# Nanobody recognition of a Porphyromonas HTH LytTR-type domain-containing protein

The target was an HTH LytTR-type domain-containing protein from Porphyromonas, or possibly one domain of it.

Target sequence: MVVYKKSCHKEYMIVDFYDQICCLLGDSHRVYIIYNDFTVRSLPLSIEIAQEITRKFYFERINYYTIINTRYFQRVKSCRMLELKNGMKFKVSRRKWHLFKE

Starting nanobody, numbered sequentially along the chain: QVQLVESGGGLVQAGDSLRLSCAASGRSVSDYTYGWFRQALGKEREFVAVIQWSKGSRYYTDSVKGRFTISRDNAKNTVYLQMNSLKPEDTAVYYCARGDGADGGGFIFQRGYAYWGQGTQVTVSS

In silico complex, binder last:
Amino acid sequence: MVVYKKSCHKEYMIVDFYDQICCLLGDSHRVYIIYNDFTVRSLPLSIEIAQEITRKFYFERINYYTIINTRYFQRVKSCRMLELKNGMKFKVSRRKWHLFKE
Amino acid sequence: QVQLVESGGGLVQAGDSLRLSCAASGRSVSDYTYGWFRQALGKEREFVAVIQWSKGSRYYTDSVKGRFTISRDNAKNTVYLQMNSLKPEDTAVYYCARGDGADGGGFIFQRGYAYWGQGTQVTVSS
């Protein structure tokens, strides 16, 4: 668990164990952490910040609002579709598709 | 045009149970993703639970996991939210919503849902 503290507001960000997280969904205001036990947790931070924090733990941003844990990658399908082991499916942006092509 | 009608809200005491119903018109509830959201006074509407159409996967916000169960009944064309061990912090207007999106992953966001019920009030006193 990693705690992040902002100097201006004494905000705390807690990052749980990365092997329990399937993906993060979000925008400029909030991210939603989807866990392998089907729990959803919300954090008040941008997806860009979440991307920065998770980059070194084998997470990959695949479109505007989706970061996946590549450990949970299952398969790719036609039309730039990616499926995770939990059955969730996402459209991969053209820029990121090369990471998943066979 | 689909209509969603919530029912089952009310005033209960902490520790009680309630079951919310969302009766849907039109096509089977199993053909769509359905979610429950809630809005407490002075707060933003927040995600509570979802049942996804494809594999029937069910996701819950962490504060309700283990207490709330989302389900569907195709014969009655109805989606349910069973709420056990209710707490005062569960007090809110609960909304049922149907998602029409073709892509996965949108179920967490209000904008991923095209149709919404009018809401049913749940009040949990201590």

All structures and effects on binding described here were a model's predictions, presumably reasonable but not measured.

## Round 1: R111W

The R111W variant's modelled engagement with the target faded. Arg111, in the binder's CDR3, had only grazed the target's Asp27 and Tyr65, and with tryptophan there the complex could not be placed reliably. Such light contacts did not explain the loss, and the starting design remained the parent sequence.

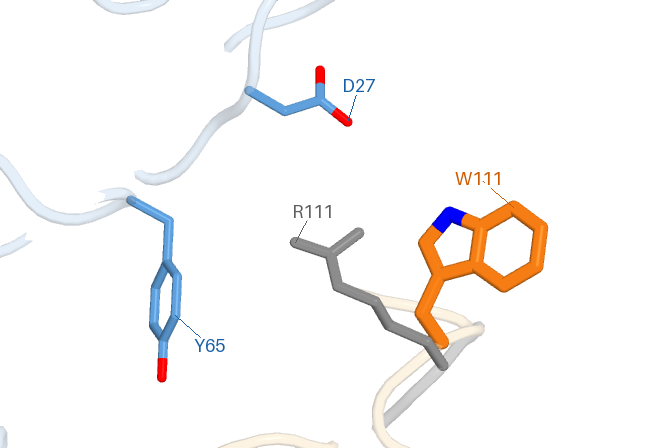
R111W laid onto the earlier pose, with the old side chain in gray, the new one in orange and the target's Asp27 and Tyr65 in blue. Here and below, any dashes link polar atoms that lie close in one sampled model; the text follows the consensus of the predictions, so the two can differ.

## Round 2: D103W

When D103W was introduced into CDR3, binding was predicted to weaken. The binder's Asp103 had lain at the edge of the target's Lys89, and the variant had no dependable binding geometry. Removing a negative charge near a lysine, or adding a bulky ring, may have been the cost. The mutation was dropped.

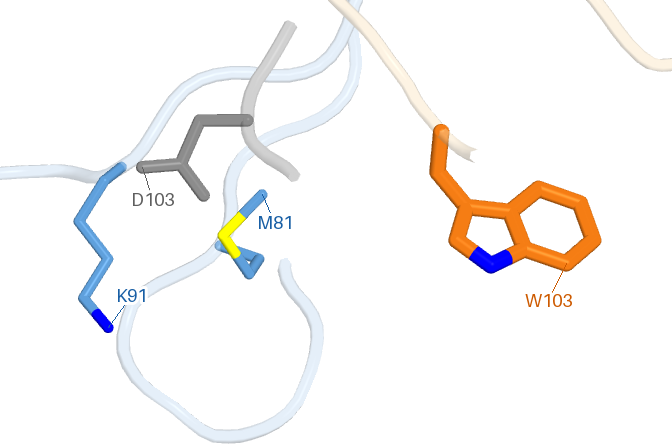
D103W laid onto the earlier pose, with the target's Met81 and Lys91.

## Round 3: G105V

What G105V did, in essence, was reduce predicted binding, and it was not kept. Gly105 of CDR3 had sat lightly against the target's Leu25, Met88, Lys89 and Phe90. With valine, the model found no convincing arrangement of the complex. A side chain that branches so near the backbone may have been awkward in this enclosed spot.

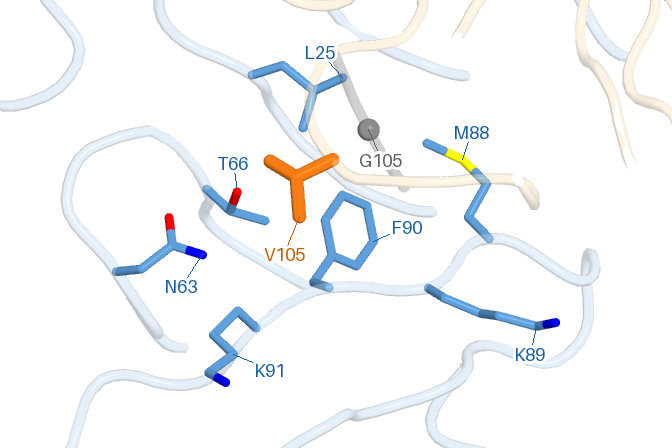
G105V among target residues including Leu25, Met88, Lys89 and Phe90.

## Round 4: Y59D, G104Y and R111P

Predicted affinity for the variant carrying Y59D, G104Y and R111P went down. Tyr59 of CDR2 had packed against the target's Ile34, Phe38, Val40 and Met88 and hydrogen-bonded to its Asn86. In CDR3, Gly104 had made a main-chain hydrogen bond with the target's Lys89, while Arg111 was peripheral.

The variant's placement was uncertain. Aspartate is a poor match for a hydrophobic patch, but the tyrosine or proline could also have distorted CDR3, so no single mutation could be blamed. All were discarded.

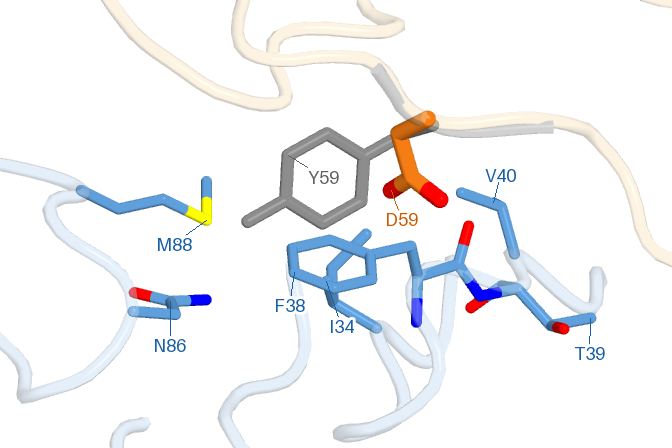
Y59D laid onto the earlier pose, with target residues including Ile34, Phe38, Val40, Asn86 and Met88.

## Round 5: G105A, I108P and F109Y

With G105A, I108P and F109Y together in CDR3, the variant's computed hold on the target loosened. The binder's Ile108 had rested on the target's Leu25, Tyr32 and Val40, and its Phe109 on Leu25, Gly26 and Tyr32; Gly105 had made only faint contact. No trustworthy complex emerged. Proline's backbone constraint or a hydroxyl in a largely nonpolar contact could have been responsible, though neither was separated from the alanine. The parent sequence stood.

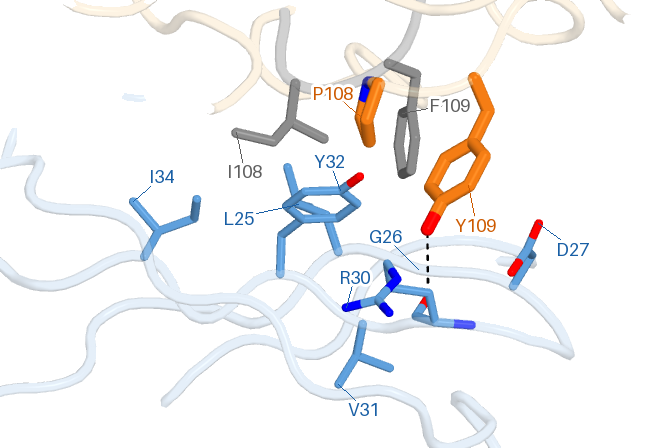
F109Y and I108P near target residues including Leu25, Gly26, Tyr32 and Ile34.

## Round 6: Y59V, D103K and G105A

Once Y59V, D103K and G105A were introduced, binding was expected to weaken, and they were set aside. The model again could not settle on a binding mode. Valine lacks the reach and hydroxyl with which the binder's Tyr59 had covered the target's hydrophobic patch and bonded to Asn86. D103K also reversed a charge near the target's Lys89, and G105A added bulk close by. Any of these might have contributed.

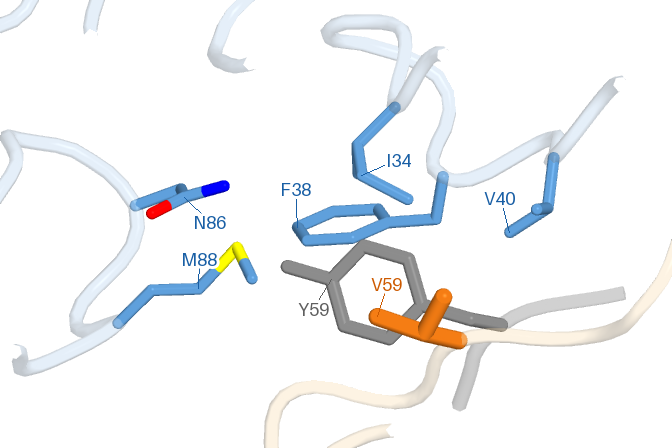
Y59V with the target's Ile34, Phe38, Val40, Asn86 and Met88.

## Round 7: S54G

The effect of S54G was to reduce predicted binding. Ser54 of CDR2 had no persistent contact with the target, yet the glycine variant could not be docked with confidence. The contacts offered no explanation, although extra loop flexibility was a possibility. Serine was retained.

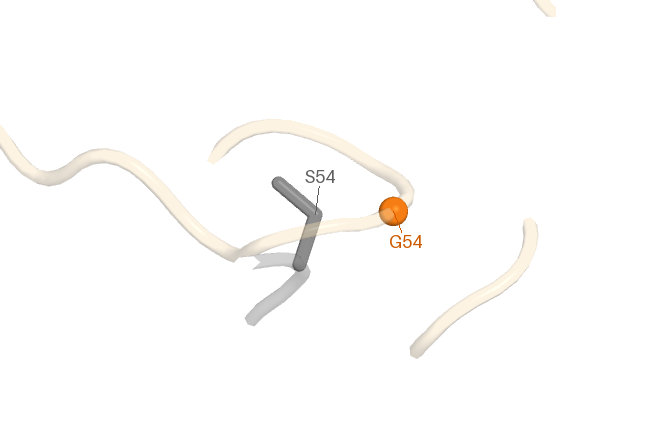
S54G, with no target residue close enough to be drawn.

## Round 8: I108V

Predicted affinity for the I108V variant went up sharply. In CDR3, Ile108 had contacted the target's Leu25, Tyr32 and Val40, whereas valine met only Leu25 and Tyr32. A shorter reach did not itself explain the gain. Perhaps trimming one carbon let the loop sit more comfortably while preserving its hydrophobic character. This variant became the parent sequence.

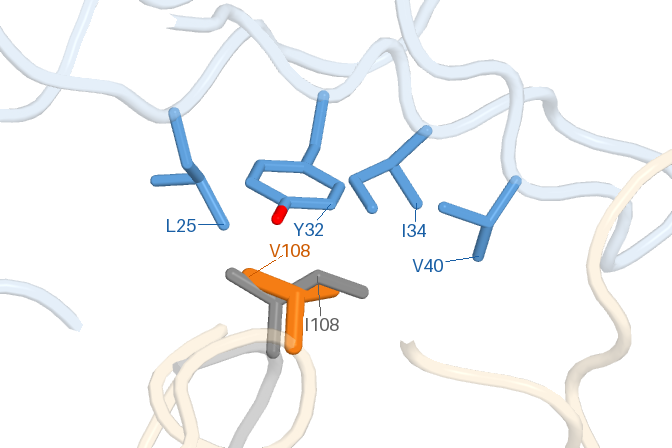
I108V with the target's Leu25, Tyr32, Ile34 and Val40.

## Round 9: D31E, Y34M and A114D

With D31E and Y34M in CDR1 and A114D in CDR3, modelled engagement with the target remained about steady. None of these binder positions touched the target consistently, before or after, which fitted the outcome. The binder's Tyr59 regained the hydrogen bond to the target's Asn86 seen in the starting design, without evident benefit. The mutations were not carried forward.

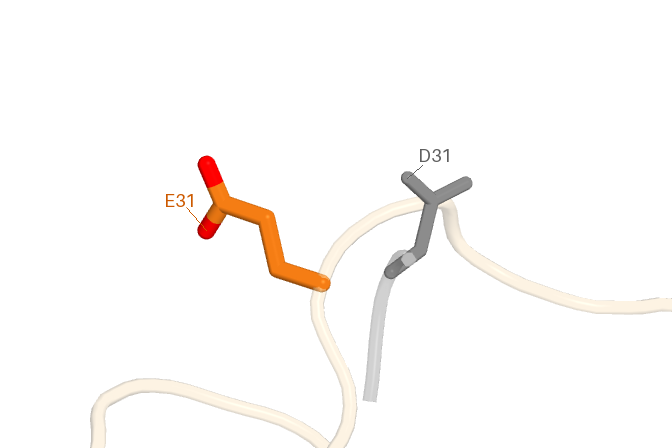
D31E, with the old binder laid onto the new pose and no target residue near enough to be drawn.

## Round 10: S57R, G106Y and R111W

When S57R, G106Y and R111W were introduced together, binding was predicted to improve, and all three entered the parent sequence. In CDR2, Ser57 had just brushed the target's Phe38; the longer arginine lay against the target's Asn86 and hydrogen-bonded to its backbone.

In CDR3, Gly106 had made no lasting contact. Tyrosine there set its ring against the target's Leu25, Tyr65 and Phe90 and formed hydrogen bonds with Asn63 and Thr66, suiting a site both hydrophobic and polar. The binder's Trp111 packed against the target's Tyr65, which arginine had only skimmed, and its Val108 now reached the target's Val40.

The credit could not be divided on this evidence. Since R111W alone had been unfavorable in round 1, its effect apparently depended on the surrounding sequence.

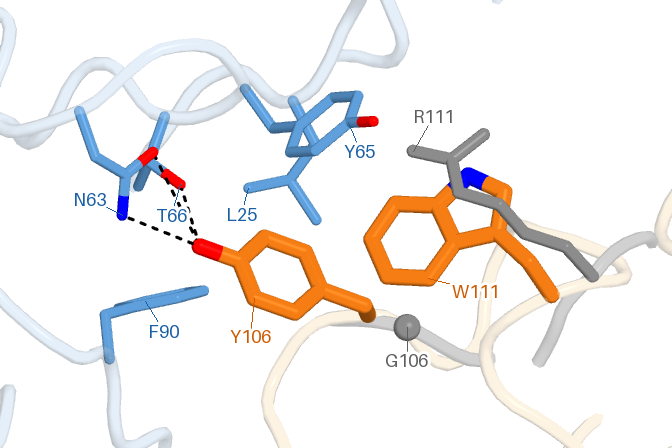
G106Y and R111W with the target's Leu25, Asn63, Tyr65, Thr66 and Phe90.

## Round 11: W111V

What W111V did was reduce predicted binding severely. Trp111 of CDR3 had leaned on the target's Tyr65, and the valine variant had no reliable placement. In this parent sequence, the broad indole presumably supplied a contact that a short side chain could not. Tryptophan stayed.

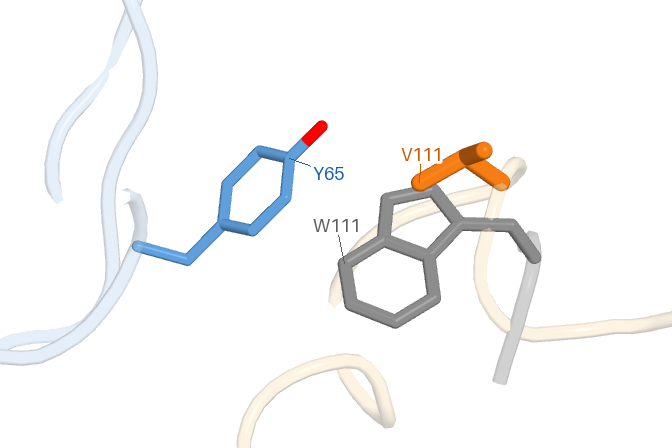
W111V beside the target's Tyr65.

## Round 12: R58T

Predicted affinity for the R58T variant fell steeply, and the mutation was rejected. Arg58 of CDR2 had made only glancing contact with the target's Phe38, too little to explain why the complex became poorly defined. It may instead have supported the stretch bearing its binder neighbors, Arg57 and Tyr59.

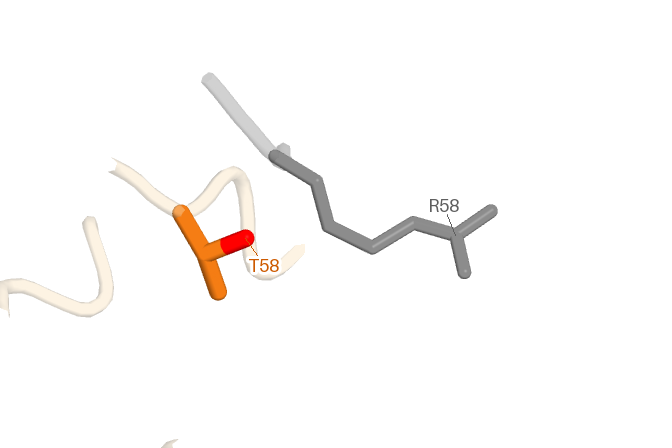
R58T, with no target residue within drawing range.

## Round 13: F107D

The F107D variant's modelled engagement with the target faded markedly. Phe107 of CDR3 had packed against the target's Met88, and with aspartate no credible complex was found. Methionine pairs well with aromatic rings, so replacing the ring with a small, charged group probably removed useful packing and made burial costly. The parent sequence was unchanged.

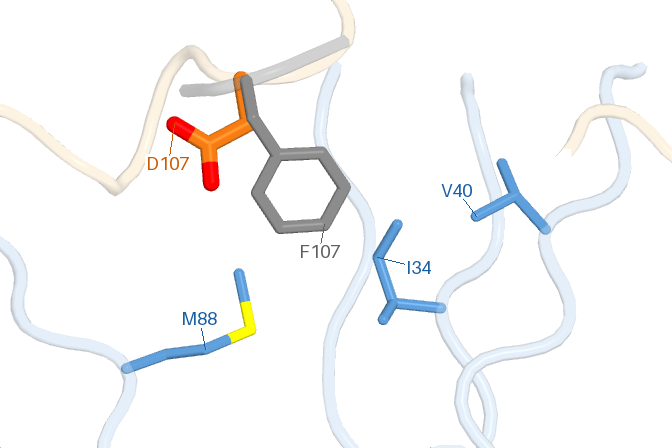
F107D with the target's Ile34, Val40 and Met88.

## Round 14: G105S

With G105S introduced into CDR3, binding was expected to improve. Glycine had only skirted the target's Leu25, Met88, Lys89 and Phe90. Serine packed against Met88 and Phe90 and hydrogen-bonded to the backbone of Lys89, although the binder's Arg57 lost its packing against the target's Asn86.

A small polar side chain seemed to fill this space without crowding it. Valine had fared poorly here, as had the combinations containing alanine, but those were tried in an earlier parent sequence. G105S was carried forward.

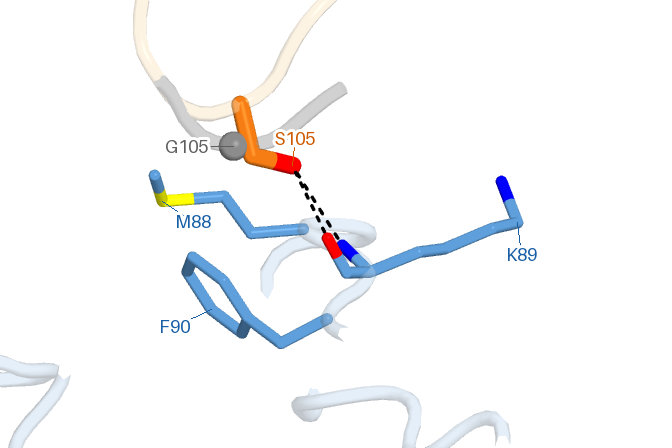
G105S with the target's Met88, Lys89 and Phe90.

## Round 15: R57G, S105G and Y106G

Together, R57G, S105G and Y106G greatly reduced predicted binding. Binder position 57 lost its contact with the target's Phe38 and its hydrogen bond to Asn86. Gly105 still bonded to the target's Lys89, main chain to main chain, but no longer packed against Met88 and Phe90. Gly106 gave up all of the tyrosine's interactions except a faint touch on the target's Tyr65.

The binder's Val108 also left the target's Val40. A restored hydrogen bond from binder Tyr59 to target Asn86, and new packing of binder Phe109 on target Tyr65, evidently did not compensate. The individual costs could not be separated, and none of the mutations was kept.

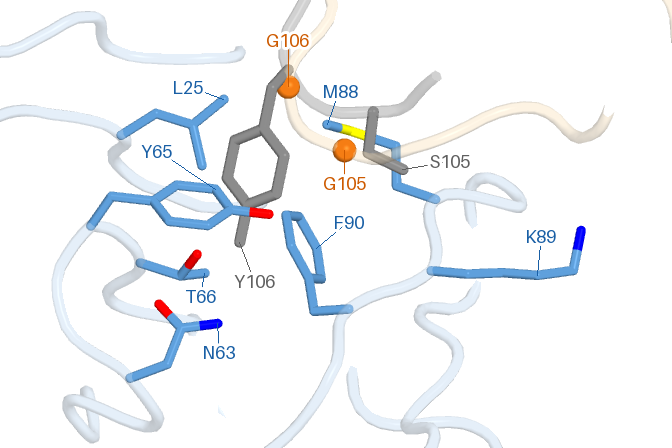
S105G and Y106G with the target's Leu25, Asn63, Tyr65, Thr66, Met88, Lys89 and Phe90.

## Round 16: Y106D

Predicted affinity for the Y106D variant dropped substantially, so tyrosine was retained. This CDR3 residue had packed against the target's Leu25, Tyr65 and Phe90 while bonding to Asn63 and Thr66. With aspartate, the binding mode was unresolved. A carboxylate can accept hydrogen bonds, but it was probably too short and too polar to replace the ring.

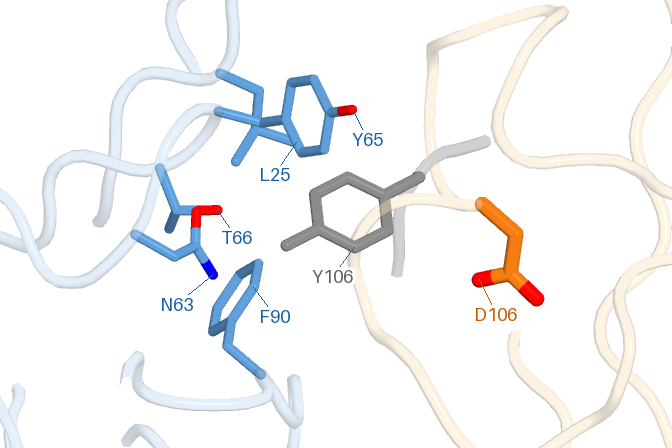
Y106D with the target's Leu25, Asn63, Tyr65, Thr66 and Phe90.

## Round 17: Y106L

The Y106L variant's computed engagement with the target weakened greatly, and it too was discarded. Leucine kept contact with the target's Leu25 and Phe90 but lost the packing on Tyr65 and the hydrogen bonds to Asn63 and Thr66. The binder's Ser105 also lost its packing against the target's Met88. Taken with the aspartate result, this suggested that the site needed both tyrosine's ring and its hydrogen bonding.

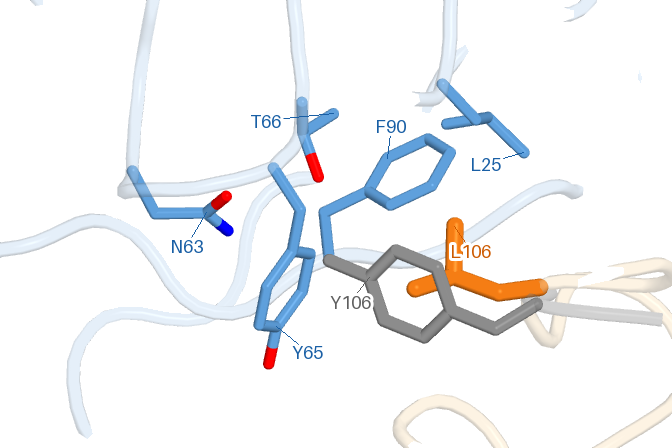
Y106L with the target's Leu25, Asn63, Tyr65, Thr66 and Phe90.

## The final design and the target's preferences

The best design came from round 14 and carried S57R, G105S, G106Y, I108V and R111W. It was predicted to bind far better than the starting nanobody, through a confidently modelled interface.

Final sequence: QVQLVESGGGLVQAGDSLRLSCAASGRSVSDYTYGWFRQALGKEREFVAVIQWSKGRRYYTDSVKGRFTISRDNAKNTVYLQMNSLKPEDTAVYYCARGDGADGSYFVFQWGYAYWGQGTQVTVSS

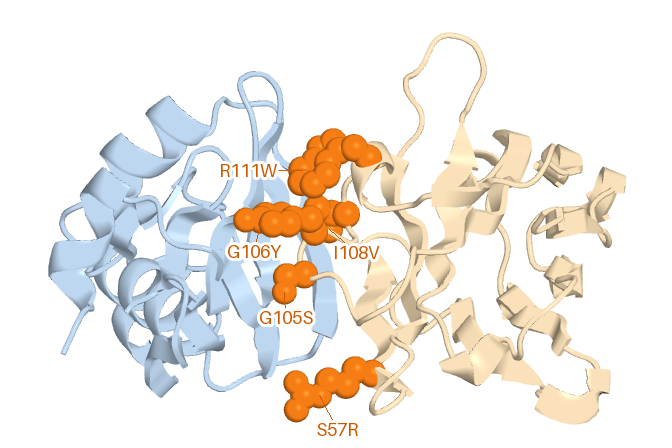
The final complex, with the target in pale blue, the binder in pale orange and the side chains that differ from the start as orange spheres.

The predictions favored a CDR3 that combined aromatic residues with compact ones. Binder position 106 preferred tyrosine, whose ring met the target's Leu25, Tyr65 and Phe90 and which bonded to Asn63 and Thr66. Position 105 suited a small serine beside the target's Met88, Lys89 and Phe90, and position 108 suited valine over isoleucine against Leu25, Tyr32 and Val40. The binder's Phe107 covered the target's Met88, and its Phe109 covered Leu25, Gly26 and Tyr32. Trp111, against the target's Tyr65, was favored only in the later sequence context.

CDR2 and the framework supplied the rest. The binder's Tyr59 lay on the target's Ile34, Phe38 and Val40, while its Arg57 reached Phe38 and the backbone of Asn86. Framework Tyr60 and Asp62 made main-chain hydrogen bonds along the target's Phe38–Val40 strand, flanked by binder Phe47 on target Val40 and binder Lys65 bonded to target Asp37 and Thr39. These framework positions were never varied.

The predictions argued against aspartate at binder positions 106 and 107, leucine at 106, valine at 105, and shrinking Trp111 once it was established. Replacing Tyr59 was unfavorable too, though only tried in combinations. Even residues with little target contact called for caution, since changing the binder's Ser54, Arg58 or Asp103 alone weakened predicted binding.